# Fitting a minibinder to a bacterial DUF523 protein

The surface that the binder covers on this bacterial DUF523 domain-containing protein is made mostly of loops, with a few strand residues among them. It mixes charged side chains with prolines and aromatic rings. The binder, a 78-residue miniprotein, meets it mainly with its second and third helices. All structures and effects on binding described here are computed predictions, not laboratory measurements.

Target sequence: MEKILVSACLLGTPVRYDGRAKRVDDRLLARWRAEGRLVPFCPEVSGGLAVPRPPAEIVGSGPSRDGASVLDGTAKVVTGSGTDVTEAFVRGAHLALEAAQRAGARLAVLKEGSPSCASRRVYDGTFSGRSTPGQGVTTALLERAGIRVFNEDELESAAVYLTQLEGRSKS

Starting binder sequence: MKKTYKELYEYLEEKAKGYSKDAQKLVFIMRYGAERDGDDLEEEVDFDNFLWYVEGQVDWFKKESVENVLKLVKEFRN

The predicted pose of the binder on its target:
């Protein structure tokens, strides 16, 4: 049975920076939870960040200001208070990868908009609500390792991919 | 007696003008985070959670700023 690494906040765990939960009420998540597929994980907390904490964004001057740049050392993650939290984000990303590998997960469903978990767009580090195409730190690391990442708005696409993985395994 | 996050943040933003730039930044960043993440600011404030969230900022902002914002939240609640 294919396992799915899932951002803990999508399941209602109160690990957001402000201690609130953003549970997603979706039939696919409920089904996968009932099937025992879900491996919940919070990279930011696992990497050592407290709850509560200020929001953070990826900051850098290179051609890309996203999670891959953070892993490569050309960007950093900074809180709204100005504190550099890059080490916690990188550690959390590696811990997420280890959890996915231990469970044999080949896909993840992660929270969009987080500097750790974003799959399609990241905030641009100006704390102004502007975003650019890019991935969070955890997403970039997982995809480098061949783990496909979807966000909470892409659950149907995640379901299609899950079926493809299980069709290959049964052949 | 509904008190919403929008009303709370508007109160805090106005009153924080009398405090340091660090206190004003704390208020700004808290509101920014809520708006960035699409929170419904018309919801009624959970004051216990909000006070806890402000208290947790002592590791990130100056202690005096956190204390001043806590005081303002308590004034708004009353």
């Amino acid at each position: 049975m294919e396992k799915i690494l899932v951002s803990a906040c999508l399941l209602g765990t109160p690990v957001r920076y402000d201690g609130r939960a953003k549970r997603v009420d979706d039939r696919l998540l409920a089904r996968w939870r009932a099937e025992g597929r879900l491996v919940p994980f919070c990279p930011e907390v696992s990497g050592g960040l407290a709850v509560p904490r200020p929001p953070a964004e990826i900051v850098g001057s290179g051609p890309s200001r996203d999670g891959a740049s953070v892993l490569d050392g050309t960007a950093k993650v900074v809180t709204g208070s100005g504190t550099d939290v890059t080490e916690a984000f990188v550690r959390g990303a590696h811990l997420a990868l280890e959890a996915a590998q231990r469970a044999g997960a080949r896909l993840a469903v992660l929270k969009e908009g987080s500097p750790s978990c974003a799959s399609r767009r990241v905030y641009d580090g100006t704390f102004s609500g502007r975003s650019t195409p890019g991935q969070g730190v955890t997403t970039a690391l997982l995809e480098r390792a061949g783990i496909r990442v979807f966000n909470e708005d892409e659950l149907e696409s995640a379901a299609v991919y899950l079926t493809q993985l299980e069709g290959r395994s049964k052949s | 007696m509904k008190k919403t996050y929008k009303e709370l943040y508007e109160y805090l933003e106005e009153k924080a003008k009398g405090y340091s730039k660090d206190a004003q930044k704390l208020v700004f960043i808290m509101r920014y985070g809520a708006e960035r993440d699409g929170d419904d600011l018309e919801e009624e404030v959970d004051f216990d959670n909000f006070l806890w969230y402000v208290e947790g900022q002592v590791d990130w902002f100056k202690k005096e700023s956190v204390e001043n914002v806590l005081k303002l939240v308590k004034e708004f609640r009353n």

Every mutation is in the binder. Each design is built on, and compared with, the current lead, meaning the best design so far.

## 1. K25Q

What happens when K25, on helix 2, becomes glutamine?

Predicted binding is essentially unchanged. The lysine rests against target S81, whereas the glutamine hydrogen-bonds to the backbone of target G80. One modest contact seems to replace another, and the starting design remains the lead.

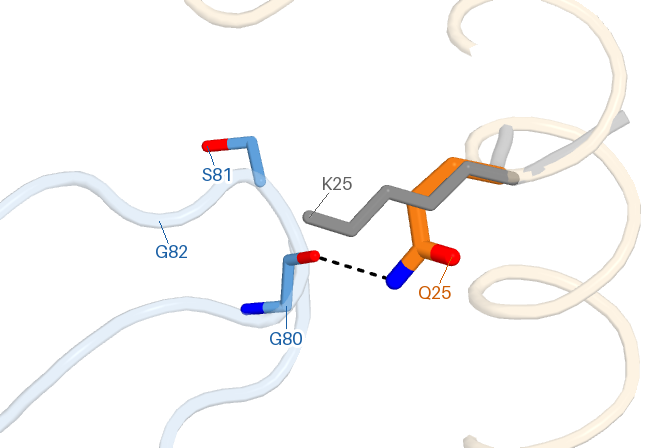
K25Q beside target G80, S81 and G82, with the old side chain in gray, the new one in orange and target residues in blue. In every panel, a dashed line is a polar contact in that particular model; the text goes by what most predictions agree on, which may be fewer bonds.

## 2. Y32F and Y53I

How does the binder fare with Y32F on helix 2 and Y53I on helix 3?

It ranks far worse, and the model cannot place it reliably on the target. In the lead, Y32 lies against target E57, F127, S128 and G129, hydrogen-bonding to E57 and the G129 backbone. Y53 covers target Y17, D18 and P52. Phenylalanine lacks the hydroxyl and isoleucine lacks the ring, so either could be responsible.

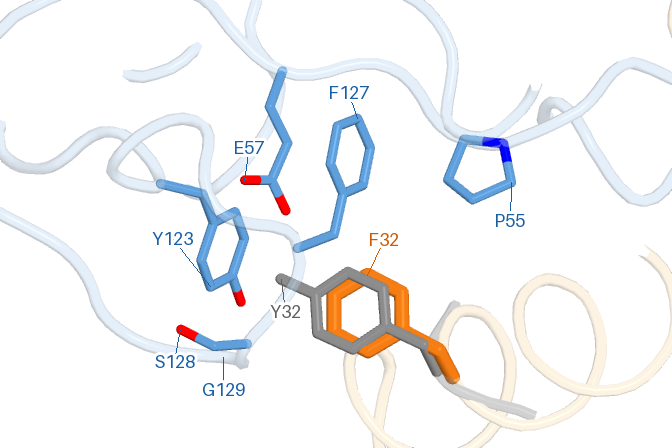
Y32F among target E57, F127, S128 and G129.

## 3. K25E, I29V, D39P and G56T

What comes of combining K25E, I29V, D39P and G56T?

The predicted loss is large, with no trustworthy pose. In the lead, loop residue D39 forms salt bridges with target R16, R20 and K22, which proline cannot do. Valine shortens the side chain covering target P55, G80 and F127. K25E reverses a charge beside target S81, and G56T adds bulk near target P52. Their shares of the loss cannot be separated.

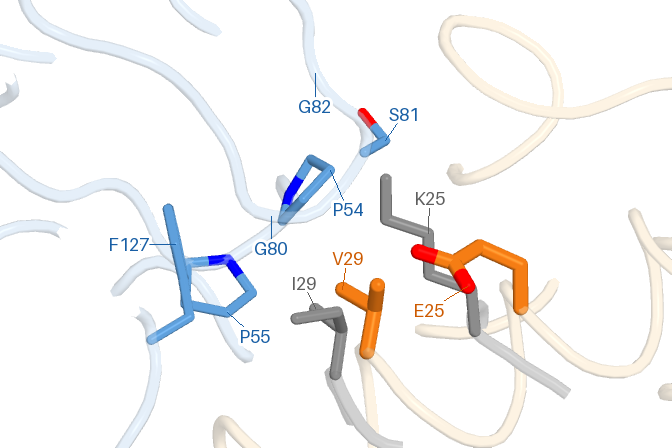
I29V and K25E near target P55, G80, S81 and F127.

## 4. K21E

Does reversing a charge on helix 2 with K21E matter?

The design ranks about level with the lead. Neither side chain makes lasting contact with the target, which probably explains the indifference. The mutation is not kept.

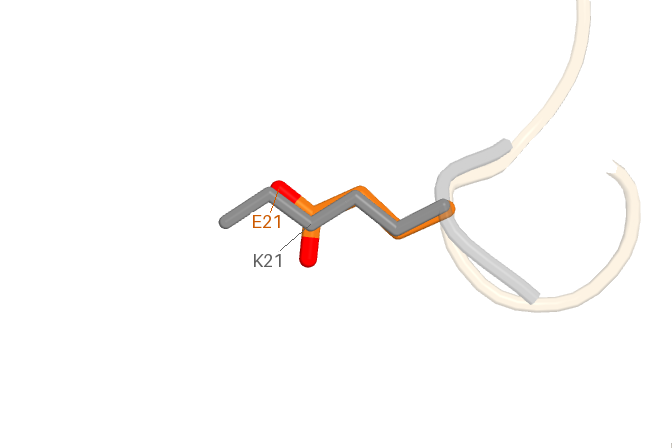
K21E, with no target residue near enough to draw.

## 5. K21E and Q57M

What if K21E is paired with Q57M on helix 3?

This design outperforms the lead in silico. The glutamine only grazes target P52, R53 and P54, while methionine packs against them, as suits a flexible, nonpolar side chain beside proline rings. Hydrogen bonds also appear from binder Y32 to the target S128 backbone and from the binder A34 backbone to target Y17. Since K21E alone is neutral, Q57M is the likely cause. Both are carried forward.

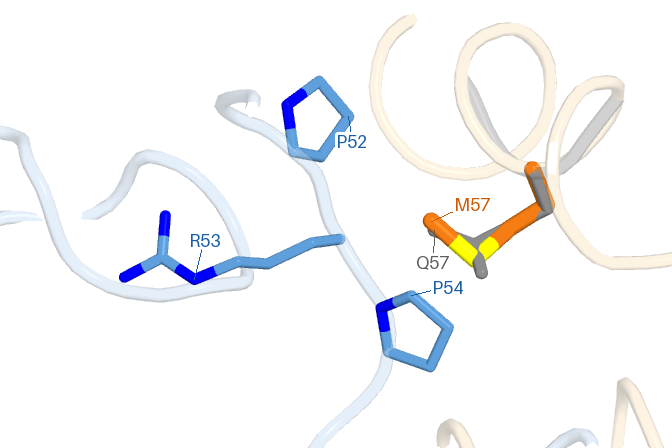
Q57M beside target P52, R53 and P54.

## 6. N49H

What does N49H do on helix 3?

It is predicted to strengthen binding. Asparagine scarcely reaches the target loop of D18, G19 and R20. Histidine hydrogen-bonds to the D18 backbone and lies against R20, and binder Y5 gains a hydrogen bond to R20 too. A polar ring appears well suited to doing both jobs at once. This becomes the current lead.

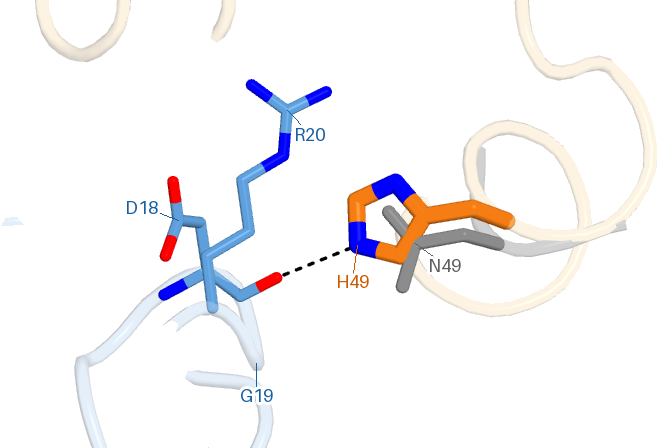
N49H beside target D18, G19 and R20.

## 7. R36Q and M57K

How do R36Q and M57K perform together?

They underperform badly in silico, leaving the pose uncertain. In the lead, R36 on helix 2 forms a salt bridge with target E57, hydrogen-bonds to the target A56 backbone and rests on target Y123. Glutamine has neither its charge nor its reach. M57K meanwhile puts a positive charge where methionine packs near target R53. Both are plausible costs.

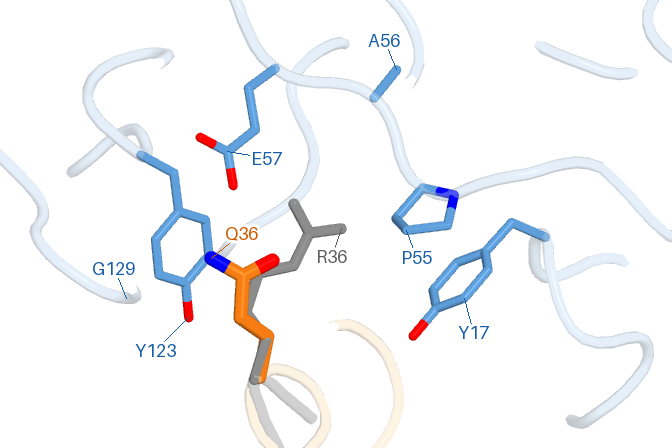
R36Q, overlaid on the earlier design's pose, near target A56, E57 and Y123.

## 8. D37M and H49E

What follows from D37M on helix 2 together with H49E?

The result is a predicted loss. Methionine still touches target R16 and Y17, but gives up the aspartate's salt bridge to R16 and the hydrogen bonds to Y17 and K22. Binder E49 gains a salt bridge with target R20 while losing the bond to the target D18 backbone. Binder Y32 also lets go of the target S128 backbone. The new charge pair apparently cannot cover these losses.

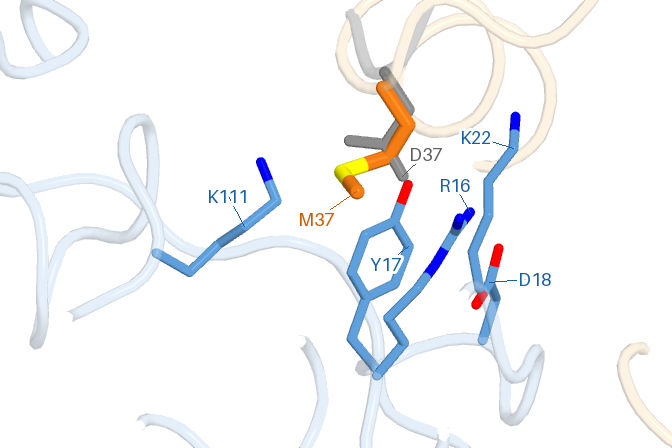
D37M near target R16, Y17 and K22.

## 9. F28Y, I29M, G33A and D37E

How does helix 2 respond to F28Y, I29M, G33A and D37E?

The design ranks better. Y28 hydrogen-bonds to the backbone of target F127, a residue the phenylalanine only brushes. M29 keeps target P55 and G80 covered and also reaches F127. The methyl group of A33 settles against target Y17 and P55. The longer E37 trades the aspartate's bonds to target R16 and Y17 for salt bridges with target K22 and K111.

Binder K25 loses touch with target S81, but the helix seems to fit more fully overall. No mutation can be credited alone, and all four pass into the new lead.

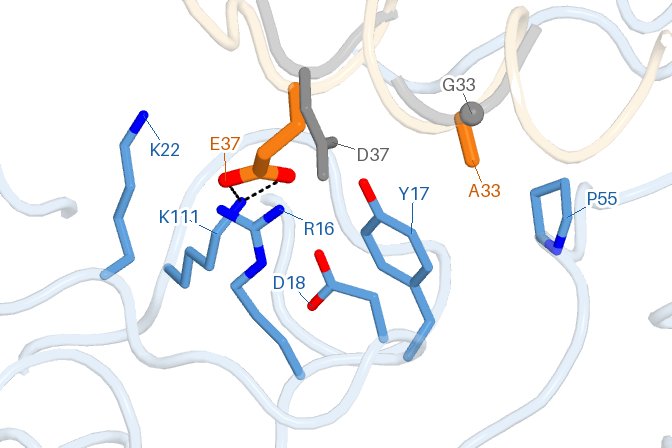
D37E and G33A near target R16, Y17, K22, P55 and K111.

## 10. M29I, R36N, F47Y and H49E

Where do M29I, R36N, F47Y and H49E leave the binder?

They are predicted to weaken binding greatly. N36 still touches target Y123 but loses the bonds to target E57 and A56. E49 again exchanges the target D18 backbone bond for a salt bridge with R20. I29 retains the methionine's partners, and position 47 stays off the interface. Suspicion therefore falls on positions 36 and 49.

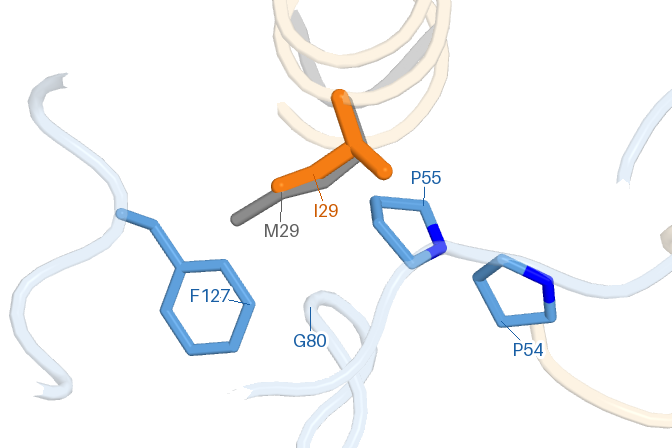
M29I near target P55, G80 and F127.

## 11. M29V and Y53N

What is the effect of M29V with Y53N?

This pair underperforms in silico. Valine falls short of target F127. Asparagine hydrogen-bonds to the target D18 backbone and still touches P52, but no longer covers target Y17. Binder H49 gains a hydrogen bond to target R20, while Y32 loses its bond to target S128. Reduced packing against the target's aromatic rings is a reasonable explanation.

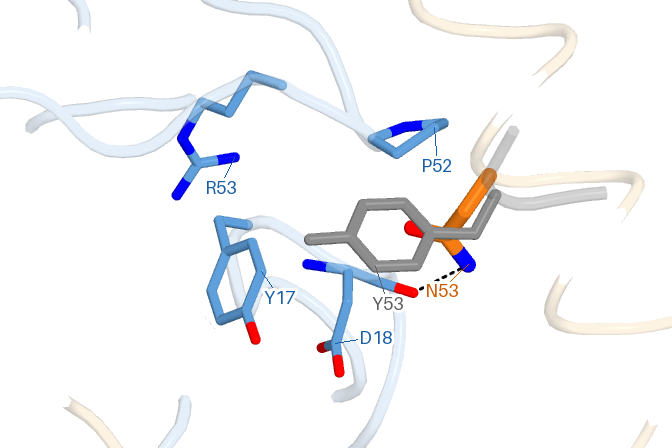
Y53N beside target Y17, D18 and P52.

## 12. F61L

What does F61L change in the loop after helix 3?

It ranks worse. Leucine touches target S81 just as phenylalanine does, so the local contacts do not explain the result. Binder Y32 loses its hydrogen bond to the target S128 backbone, which may reflect a small shift in how the binder sits.

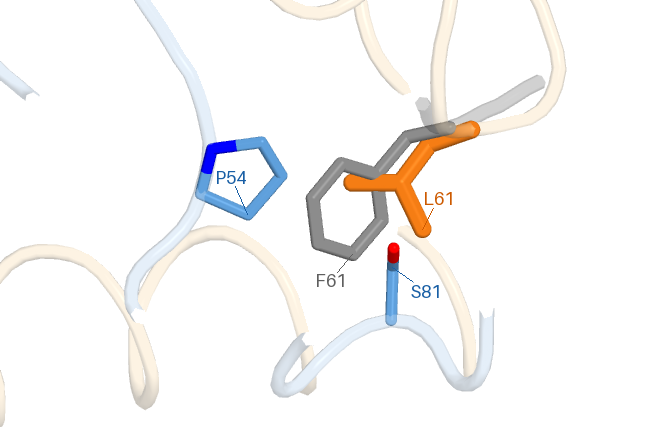
F61L near target P54 and S81.

## 13. R36F, H49G, M57Y and W60L

How does a design with R36F, H49G, M57Y and W60L compare?

It ranks far below the lead, and no dependable complex emerges. In the lead, W60 on helix 3 spreads across target R53, P54, T79, T83 and V85, an area leucine is unlikely to cover. R36F removes the charge facing target E57, H49G removes the ring on target R20, and M57Y puts a rigid ring against target P52, R53 and P54. Any of these could contribute.

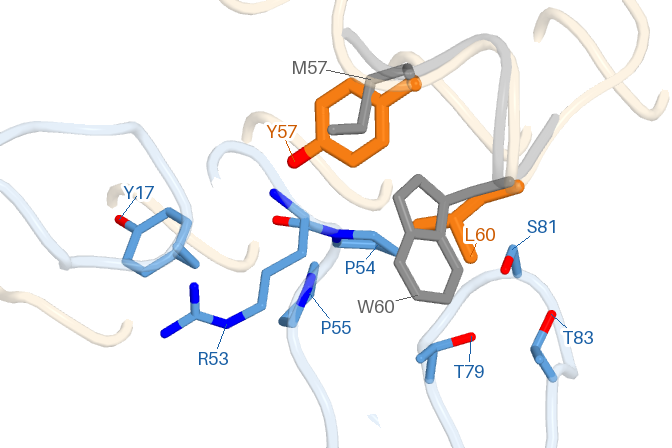
W60L and M57Y, overlaid on the earlier design's pose, near target R53, P54, T79 and T83.

## 14. A33G, E37A, Y53W and F61L

What do A33G, E37A, Y53W and F61L add up to?

A large predicted loss follows. G33 gives up the packing on target Y17 and P55. A37 loses the salt bridges to target K22 and K111, along with contact with R16 and Y17. Binder M29 shifts from target F127 toward P54 and S81. W53 and L61 keep their predecessors' partners, although F61L is unfavorable even alone. Trimming helix 2 probably adds to that cost.

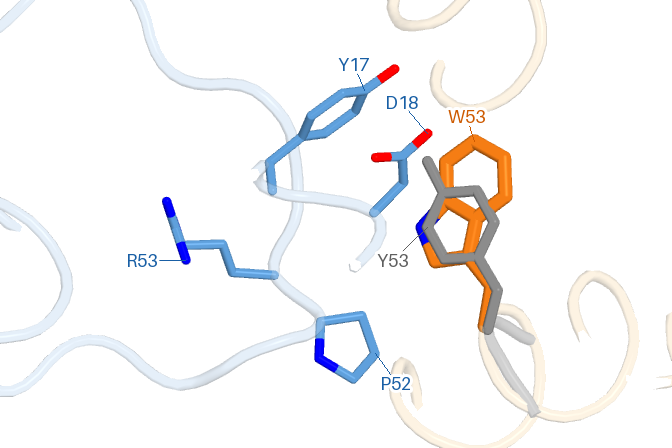
Y53W beside target Y17, D18 and P52.

## 15. R36D, E37D, W52R and W60Y

What results from R36D, E37D, W52R and W60Y?

Predicted binding weakens sharply. D36 hydrogen-bonds to target Y123, but loses A56 and brings a negative charge near target E57. W52, on helix 3, covers target G19, V51 and P52, whereas arginine hardly meets that nonpolar patch. Y60 keeps target R53, P54 and T79 but misses T83 and V85. D37 forms salt bridges with target R16, K22 and K111, making it the least likely culprit.

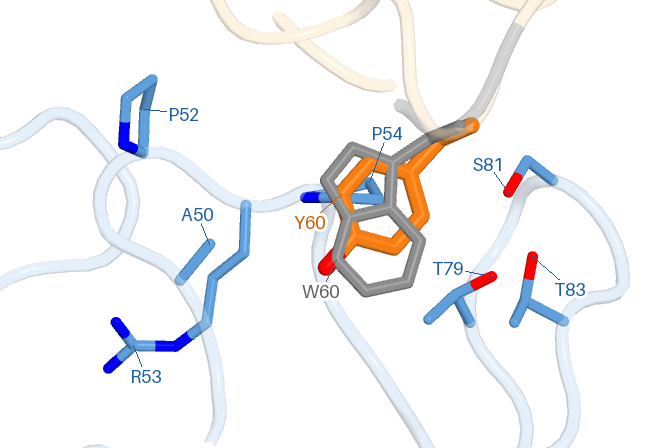
W60Y near target R53, P54, T79 and T83.

## 16. E37G, E43D, W52D and Y53L

How does the binder do with E37G, E43D, W52D and Y53L?

It underperforms the lead in silico. G37 retains only the backbone hydrogen bond to target K22. Loop residue D43, shorter than glutamate, loses the salt bridge with target R20. D52 makes no lasting contact, and L53 no longer reaches target Y17. Lost charge pairs and lost aromatic packing probably both count, though the contacts do not explain why the drop is milder than in design 14.

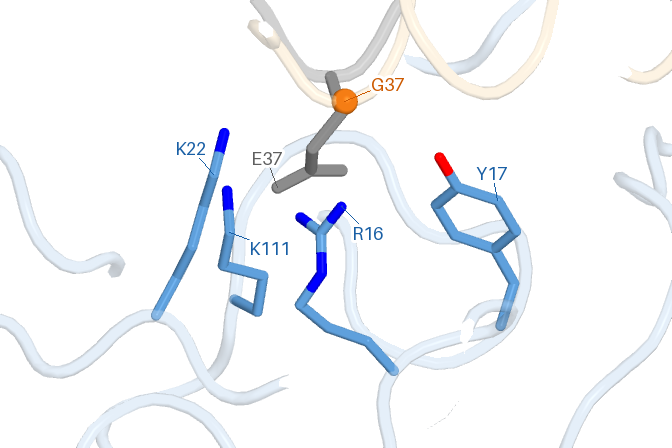
E37G near target R16, Y17, K22 and K111.

## 17. R36Y

What happens with R36Y on its own?

The design ranks far worse. Tyrosine packs against target P55 and Y123, but the salt bridge with E57 and the hydrogen bond to the A56 backbone disappear. Binder Y32 gains contact with target P55 and loses its bond to S128. This single mutation suggests that packing cannot replace arginine's polar bonds, consistent with the large predicted loss in every design that replaces R36.

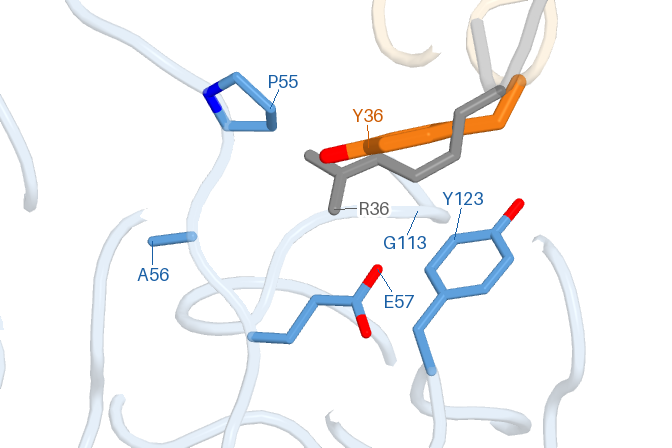
R36Y near target P55, A56, E57 and Y123.

## What this target wants

The best design overall is design 9, which carries K21E, F28Y, I29M, G33A, D37E, N49H and Q57M. It ranks far better than the start, and its interface is predicted with confidence.

Final binder sequence: MKKTYKELYEYLEEKAKGYSEDAQKLVYMMRYAAEREGDDLEEEVDFDHFLWYVEGMVDWFKKESVENVLKLVKEFRN

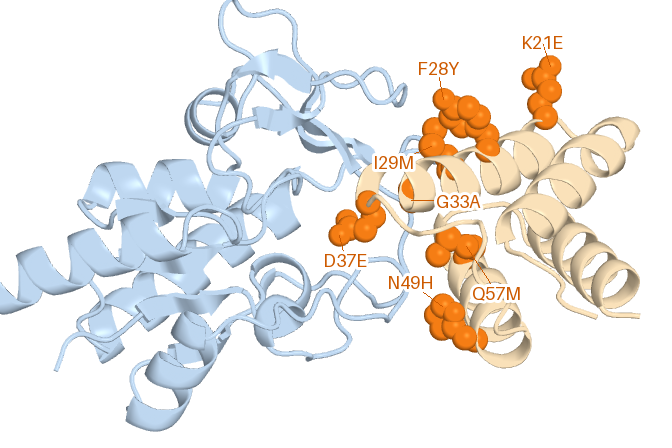
The whole final complex, with the target in pale blue, the binder in pale orange and side chains that differ from the start as orange spheres.

On helix 2, the predictions most clearly favor arginine at position 36, paired with target E57. They also favor an acidic residue at 37, facing target R16, K22 and K111. Supported only as a group are tyrosines at 28 and 32 for backbone hydrogen bonds around target F127, and methionine at 29 and alanine at 33 for packing on target P55. The acidic loop residues D39 and E43 complement target R16 and R20.

On helix 3, they favor histidine at 49 against target D18 and R20, and methionine at 57 along target P52, R53 and P54. W52, Y53 and W60 supply broad aromatic packing, although none is tested alone, and phenylalanine is preferred to leucine at nearby position 61. Positions 21 and 25 tolerate the single changes tried.

The predictions argue against replacing R36, removing the charge at 37, shrinking the aromatic side chains, or putting charges on the target's proline-rich patch.